# Designing a minibinder against SsgB

SsgB is a sporulation-specific cell division protein from Streptomyces. The site studied here included a helical stretch near its C-terminus and a neighbouring region of strands and loops.

Target sequence: MLVRLVGTDEVDLPLPTDLRYDIADPYAVCMTFYLGPHATTQWVLGRDLLMSGQQRLTGLGDVRAWPSRRLGVSKVCISIGPLDEAVVLEARALALDAFLRRTLDLVPLGTEHRHLDMDDIADRLLSAPGEPHP

Starting binder, a 75-residue design with three helices: LTRREYEEGLEAVYEVVRERFGPITPGIASAEIAFMEDLFEVIRRKVRGDPRKERQARALLDAFKEEYVLPALLN

Here is the predicted structure of the unmutated complex.
């Protein structure tokens, strides 16, 4: 899909972008931005942050997402980075919505834990500091 | 639960989260919180019948959110 990098001056830069969802990382969405033939960068974002950001301003640390409208077209803006040097990206709301709905078909909300070895993770934590005893 | 045991447990939680999500980045904090809440429920089931361990597990996960996640959320 095509994402717009919101310019700090009067320059808007269109940015080819891939969205990827892996059921092995069910809480997160990977955005890959293609800056040139040999230049890519990736952002890993909370799926729930993107979903909330479609509806309302959602801020989590250095990341914020909010709905917007530009030239009559619904958009979702994503701000990434420190407060005074944040990069702002603009994605088409319909494209992001279609992607997120496909992720929900794979992994419904509240079922993310079923795709991880949570028992293994818990056992490692319970073993390290001390074990439960009868 | 001693403070040393608490601090060692916090480091273990940090390493598990880092192994799963990689370096902590600006965008991952909400996913980390959701993961930790689900992990707490699994831990709670495994230590059922031991109230001390249940409180220890909750305290460690809350401390991780406060020490590593909330500063990234509140900037």
């Amino acid at each position: 899909m095509l994402v717009r990098l919101v310019g700090t001056d009067e320059v808007d830069l269109p940015l080819p972008t891939d969205l990827r969802y892996d059921i092995a990382d069910p809480y997160a969405v990977c955005m890959t931005f293609y800056l040139g033939p040999h230049a890519t960068t990736q952002w890993v974002l909370g799926r729930d942050l993107l979903m909330s950001g479609q509806q309302r301003l959602t801020g989590l640390g250095d990341v914020r997402a909010w709905p917007s409208r530009r030239l009559g077209v619904s958009k979702v803006c994503i701000s990434i980075g420190p407060l005074d040097e944040a990069v702002v990206l603009e994605a088409r709301a319909l494209a992001l919505d279609a992607f997120l709905r496909r992720t929900l078909d794979l992994v419904p909300l509240g079922t993310e834990h079923r795709h991880l070895d949570m028992d293994d993770i818990a056992d490692r934590l319970l073993s390290a500091p001390g074990e439960p005893h009868p | 639960l001693t403070r040393r045991e608490y601090e060692e447990g916090l480091e273990a939680v940090y390493e598990v989260v880092r192994e799963r999500f990689g370096p902590i980045t600006p965008g991952i904090a909400s996913a980390e919180i959701a993961f930790m809440e689900d992990l707490f429920e699994v831990i709670r089931r495994k230590v059922r019948g031991d109230p001390r361990k249940e409180r220890q597990a909750r305290a460690l996960l809350d401390a991780f959110k406060e020490e590593y996640v909330l500063p990234a959320l509140l900037n």

Each candidate was an edit of the working design, the best one so far, and was compared with it. All structures and outcomes were computed, not determined by experiment.

## Polar residues of helix 2

The first candidate was D38M. Binder D38 hydrogen-bonded to target Y27 and touched H113, though it sat near the like charge of E112. Computed binding went down. No reliable pose emerged, but methionine cannot make the same hydrogen bond, which may have mattered more than relief from the repulsion.

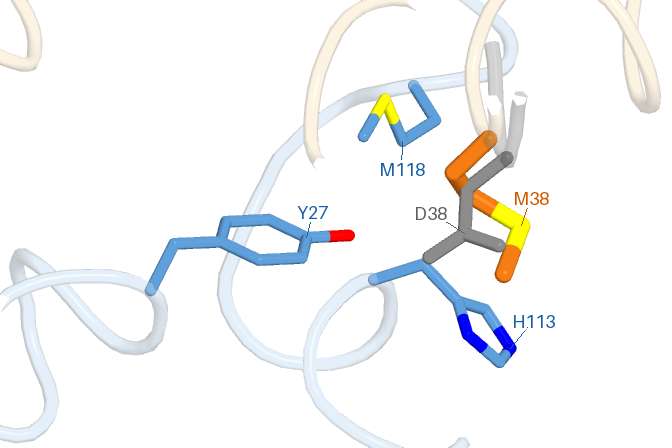
D38M near target Y27, H113 and M118, with the old side chain gray, the new one orange and target residues blue. The close-ups each come from a single predicted structure, whose polar contacts are dashed; some don't hold up in repeat predictions, and the text doesn't count them.

K46N replaced a binder lysine that formed salt bridges with target D119 and D123 and lay against A122 and L126. The candidate was predicted to bind worse. Its placement was uncertain; a short, neutral asparagine probably could not serve this acidic patch.

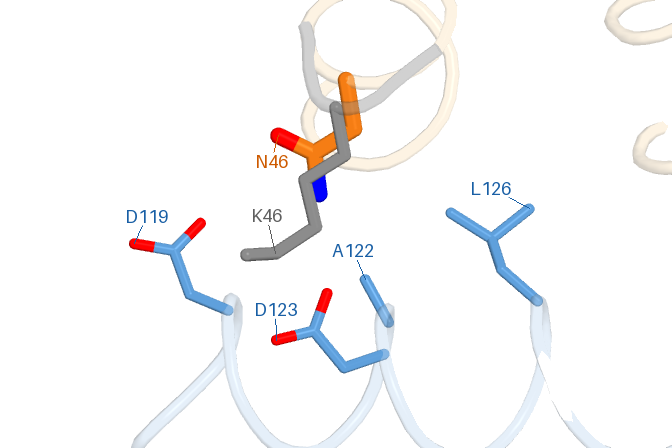
K46N beside target D119, A122, D123 and L126.

## The loop before helix 2

I24P changed a binder loop residue with no persistent target contact. It was predicted to improve binding and was carried forward. The proline made no steady contact either, but binder P26 now reached target I80, and binder I33 reached target L60. A stiffer loop may have positioned these residues better.

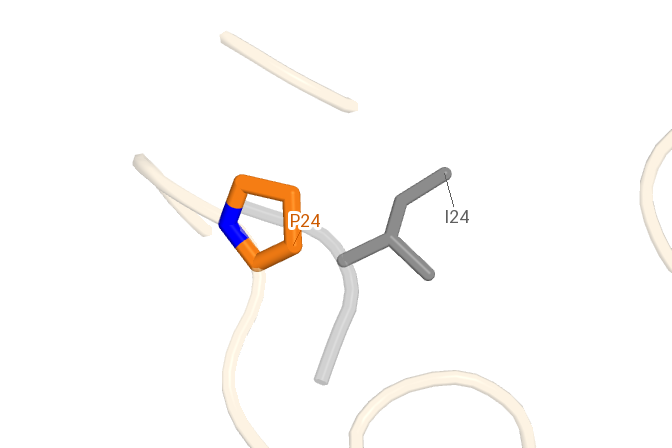
I24P, with the old binder laid onto the new pose and no target residue close enough to draw.

## Helix 2 and its approaches

L39A edited a binder leucine nestled among M118, I121, A122 and L125 on the target's helix. A weaker binder was expected. Alanine only grazed those residues and likely left the hydrophobic patch underfilled, even though binder V42 gained contact with A122.

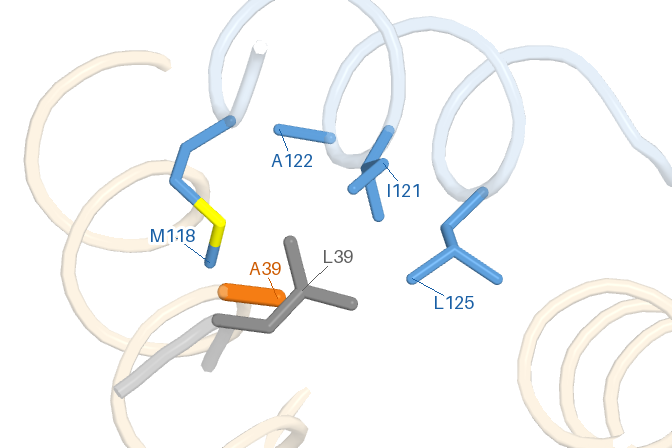
L39A facing target M118, I121, A122 and L125.

At the start of helix 2, binder I28 rested against target V44 and shared a backbone hydrogen bond with it. I28Y was predicted to impair binding severely. Tyrosine kept both interactions, while binder P26 lost target I80. The bulky ring may have disturbed the loop, but the contacts hardly explained so large an effect.

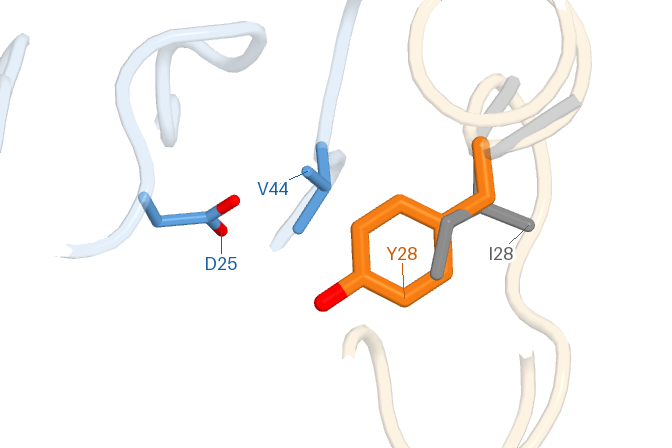
I28Y with target D25 and V44.

G27I added a side chain where the binder's glycine skimmed target V44, L45, G46 and V63. Computed binding fell sharply. Isoleucine reached target W43 and I80, but binder P26 lost its contact with I80. Glycine probably allowed a close backbone approach that a branched side chain obstructed.

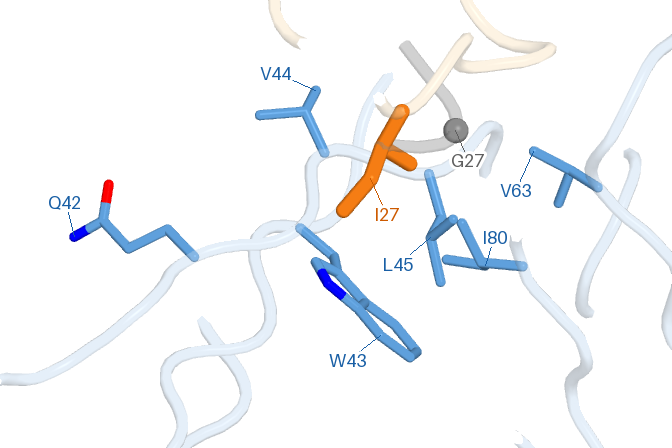
G27I among target Q42, W43, V44, L45, V63 and I80.

## Helix 1

Binder V16 leaned on target I121 and L125. With V16S, the design was predicted to bind much worse. The complex could not be modelled with confidence, and a small polar serine was presumably a poor partner for these aliphatic side chains.

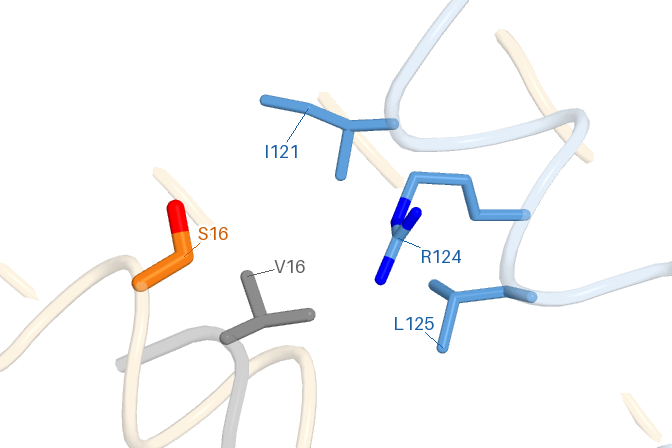
V16S near target I121, R124 and L125.

## Around target Y27 and the binder's loop

A34R lengthened a helix 2 residue that had touched only target Y27. This candidate was expected to be a stronger binder and became the working design. Arginine kept the Y27 contact and formed a salt bridge with target D48, while binder P26 gained a backbone hydrogen bond with target V44. Pairing with the acid was the likely benefit.

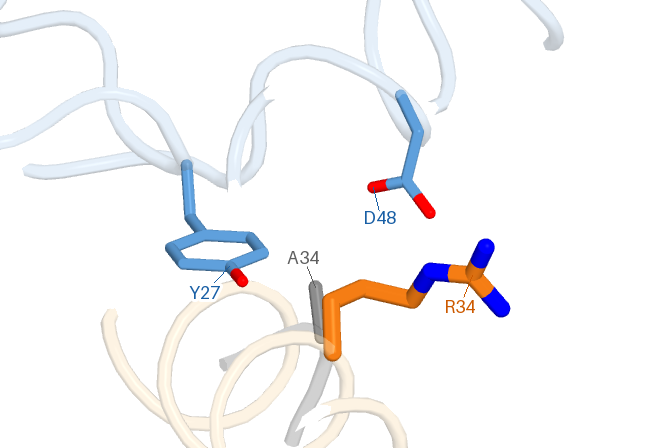
A34R with target Y27 and D48.

G22P altered a glycine in the binder's loop that had no lasting contact with the target. The edit was predicted to be very harmful. Proline also stayed clear of the target. Binder V16 gained target I121, but binder G27 lost a hydrogen bond to target D62, and binder Q56 let go of target L126. The turn may need backbone angles that proline cannot adopt.

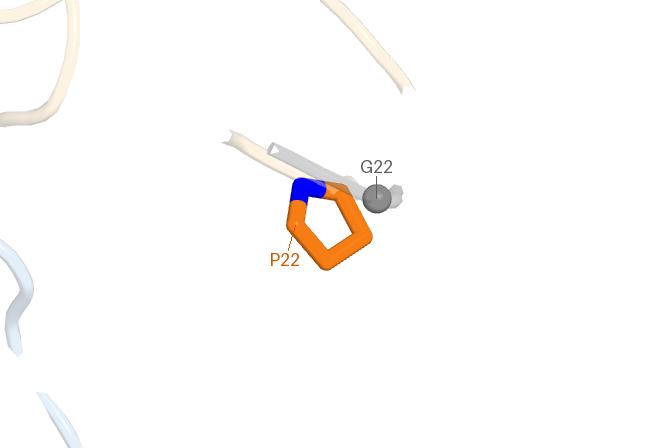
G22P, with no target residue close enough to draw.

Binder F35, in the middle of helix 2, spanned target Y27, L116, M118 and I121. F35L lowered computed binding greatly. No dependable pose was found. Leucine is also hydrophobic, so the size and flat shape of the ring probably mattered.

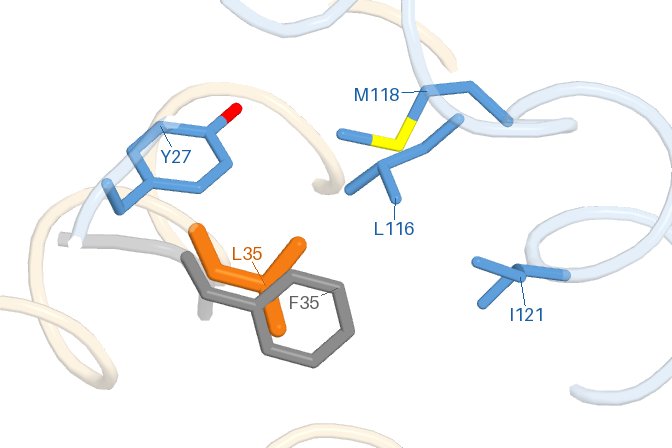
F35L amid target Y27, L116, M118 and I121.

S30F replaced a binder serine that hydrogen-bonded to the backbone of target G46 and touched target L49 and L60. It was predicted to impair binding. Phenylalanine retained only L49. Binder G27 gained a backbone hydrogen bond with G46, but binder P26 and G27 lost their links to target W43, V44 and D62, suggesting that the ring crowded the loop.

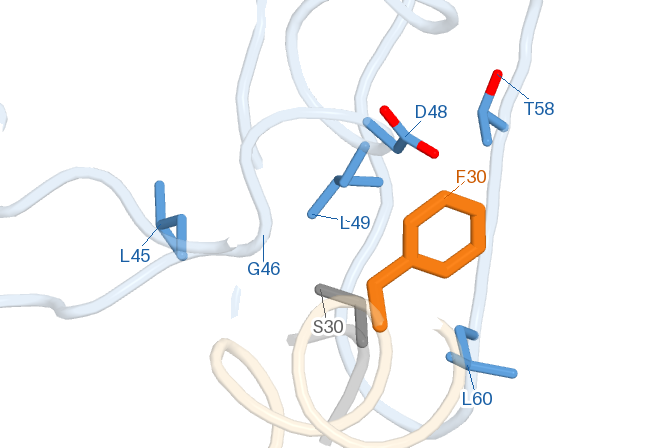
S30F near target L45, G46, D48, L49, T58 and L60.

## Helix 3

Q56R edited a binder glutamine that lay against target L126 and hydrogen-bonded to its backbone. Computed binding went up, and the edit joined I24P and A34R in the working design. Arginine still touched L126 and now bonded to the backbone of target L125 and S127. Its positive charge likely suited the exposed carbonyls at the end of the target's helix. Binder V16 gained target I121, while binder P26 and S30 gave up hydrogen bonds at the far end of the site.

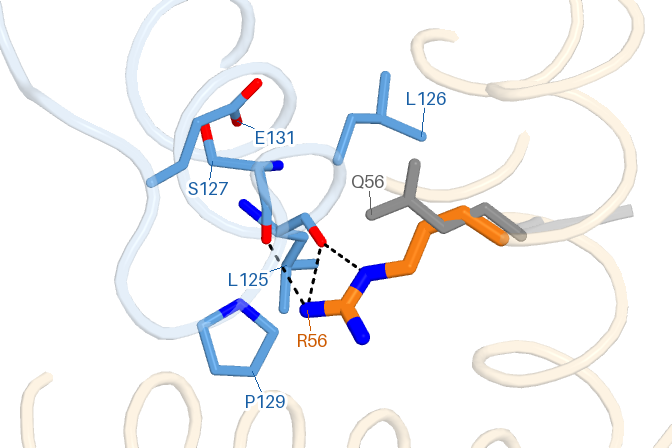
Q56R with target L125, L126, S127, P129 and E131.

## Loop and helix 2 positions with R56 present

G22P was tried on the updated working design, again at a glycine without steady target contact. The candidate was predicted to bind worse. This time no contacts changed, so any cost presumably lay in the loop's own shape.

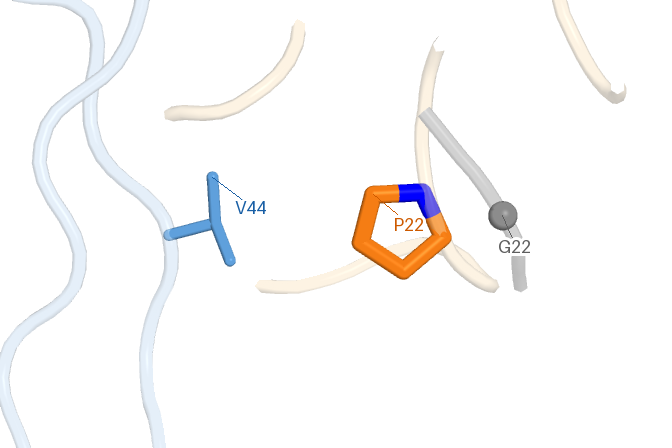
G22P near target V44.

F35L was also repeated, with the binder's ring still contacting target Y27, L116, M118 and I121. A far weaker binder was expected. Here a pose was obtained, in which leucine held Y27 and M118 but fell short of L116 and I121. Binder D38, R56 and A72 lost contacts while V13, F21 and S30 gained some, as though the binder had resettled around an underfilled pocket.

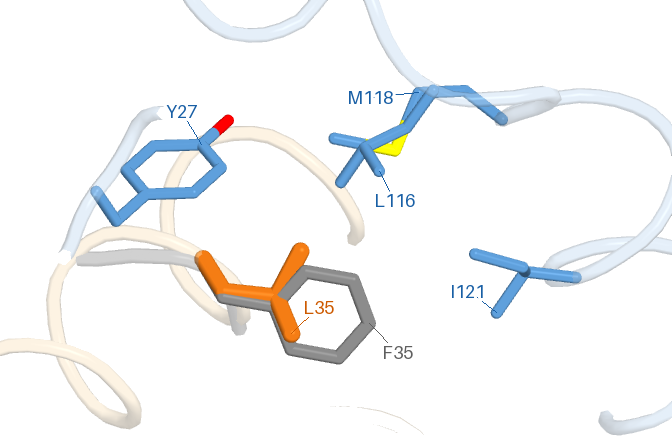
F35L facing target Y27, L116, M118 and I121.

I28P went to the binder isoleucine that touched target V44 and paired with its backbone. Computed binding dropped. Proline lost V44 and merely brushed target L60. It has no amide hydrogen to donate, which could explain the lost bond, although I28Y had shown that keeping the bond was not enough.

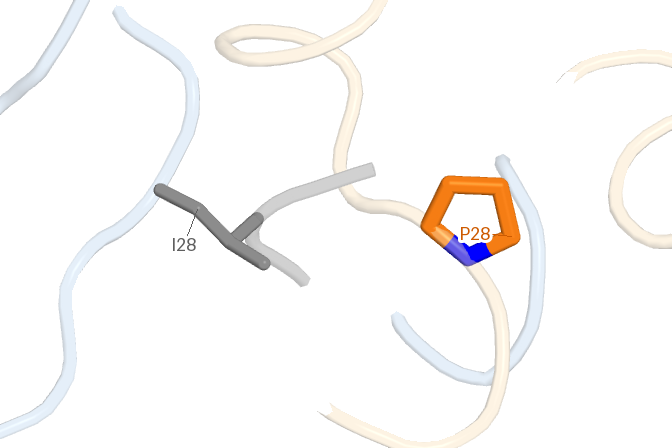
I28P, with the old binder laid onto the new pose and no target residue close enough to draw.

L39V shortened the binder leucine that covered target M118, I121, A122 and L125. It was predicted to be highly harmful. Valine reached only M118 and I121. Binder V42 and I43 picked up the other two, but V16, S30 and R56 lost interactions. Like alanine, valine was probably too short, and its poorer fit in helices may explain the larger penalty.

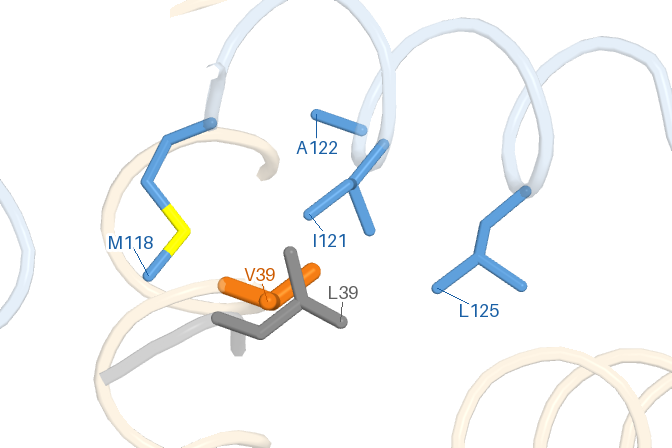
L39V beside target M118, I121, A122 and L125.

## The rim and centre of the interface

Binder E8, early in helix 1, touched target P129. E8A was predicted to be harmless but no improvement, and it was not adopted. Alanine kept the contact, so the glutamate's charge and length apparently contributed little.

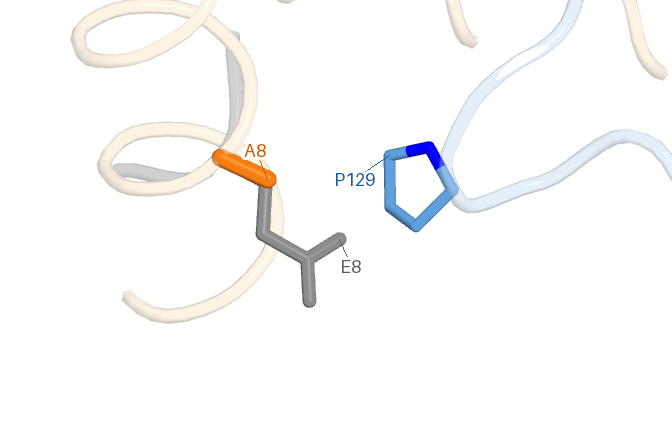
E8A next to target P129.

F35N put a small polar residue in place of the binder ring lying against target Y27, L116, M118 and I121. The design was predicted to bind far worse. Its pose was unreliable. Asparagine lacks the bulk that leucine also seemed to miss, and its amide would be poorly satisfied among these largely nonpolar residues.

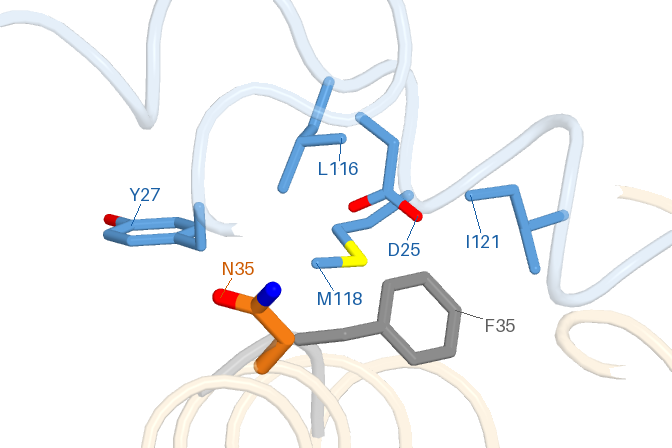
F35N among target D25, Y27, L116, M118 and I121.

## The resulting design

The best design carried I24P+A34R+Q56R. It was predicted to bind far better than the starting binder, and its interface was modelled with confidence.

Final sequence: LTRREYEEGLEAVYEVVRERFGPPTPGIASAEIRFMEDLFEVIRRKVRGDPRKERRARALLDAFKEEYVLPALLN

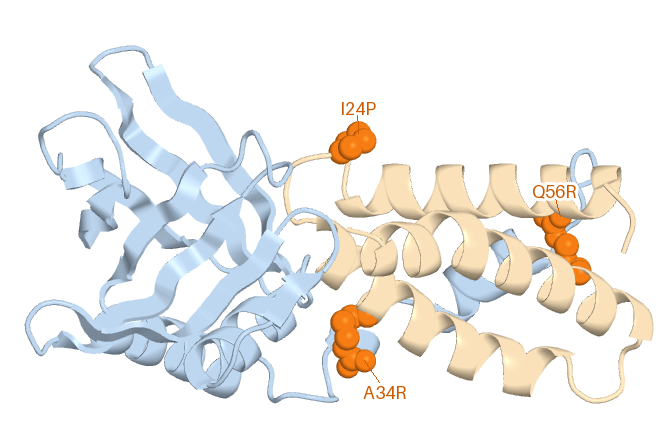
The whole final complex, with the target pale blue, the binder pale orange and side chains that differ from the start as orange spheres.

## What SsgB wants from a binder

The predictions favored full hydrophobic coverage of target Y27, L116, M118, I121, A122 and L125. On the binder, that meant a large aromatic at 35, a leucine-sized side chain at 39 and a nonpolar residue at 16. Smaller or polar replacements there all lowered computed binding.

Around this core, the models preferred long, positive binder side chains: R34 for target D48, K46 for target D119 and D123, and R56 for the backbone at the end of the target's helix. Binder position 38 did better with an aspartate bonded to target Y27 than with methionine, while position 8 tolerated alanine.

In and beside the binder's loop, the predictions favored proline at 24, glycine at 22 and 27, isoleucine at 28 against target V44, and a small residue at 30. They argued against proline at 22 or 28, and against added bulk at 27, 28 or 30, where the binder ran close to the target's strands.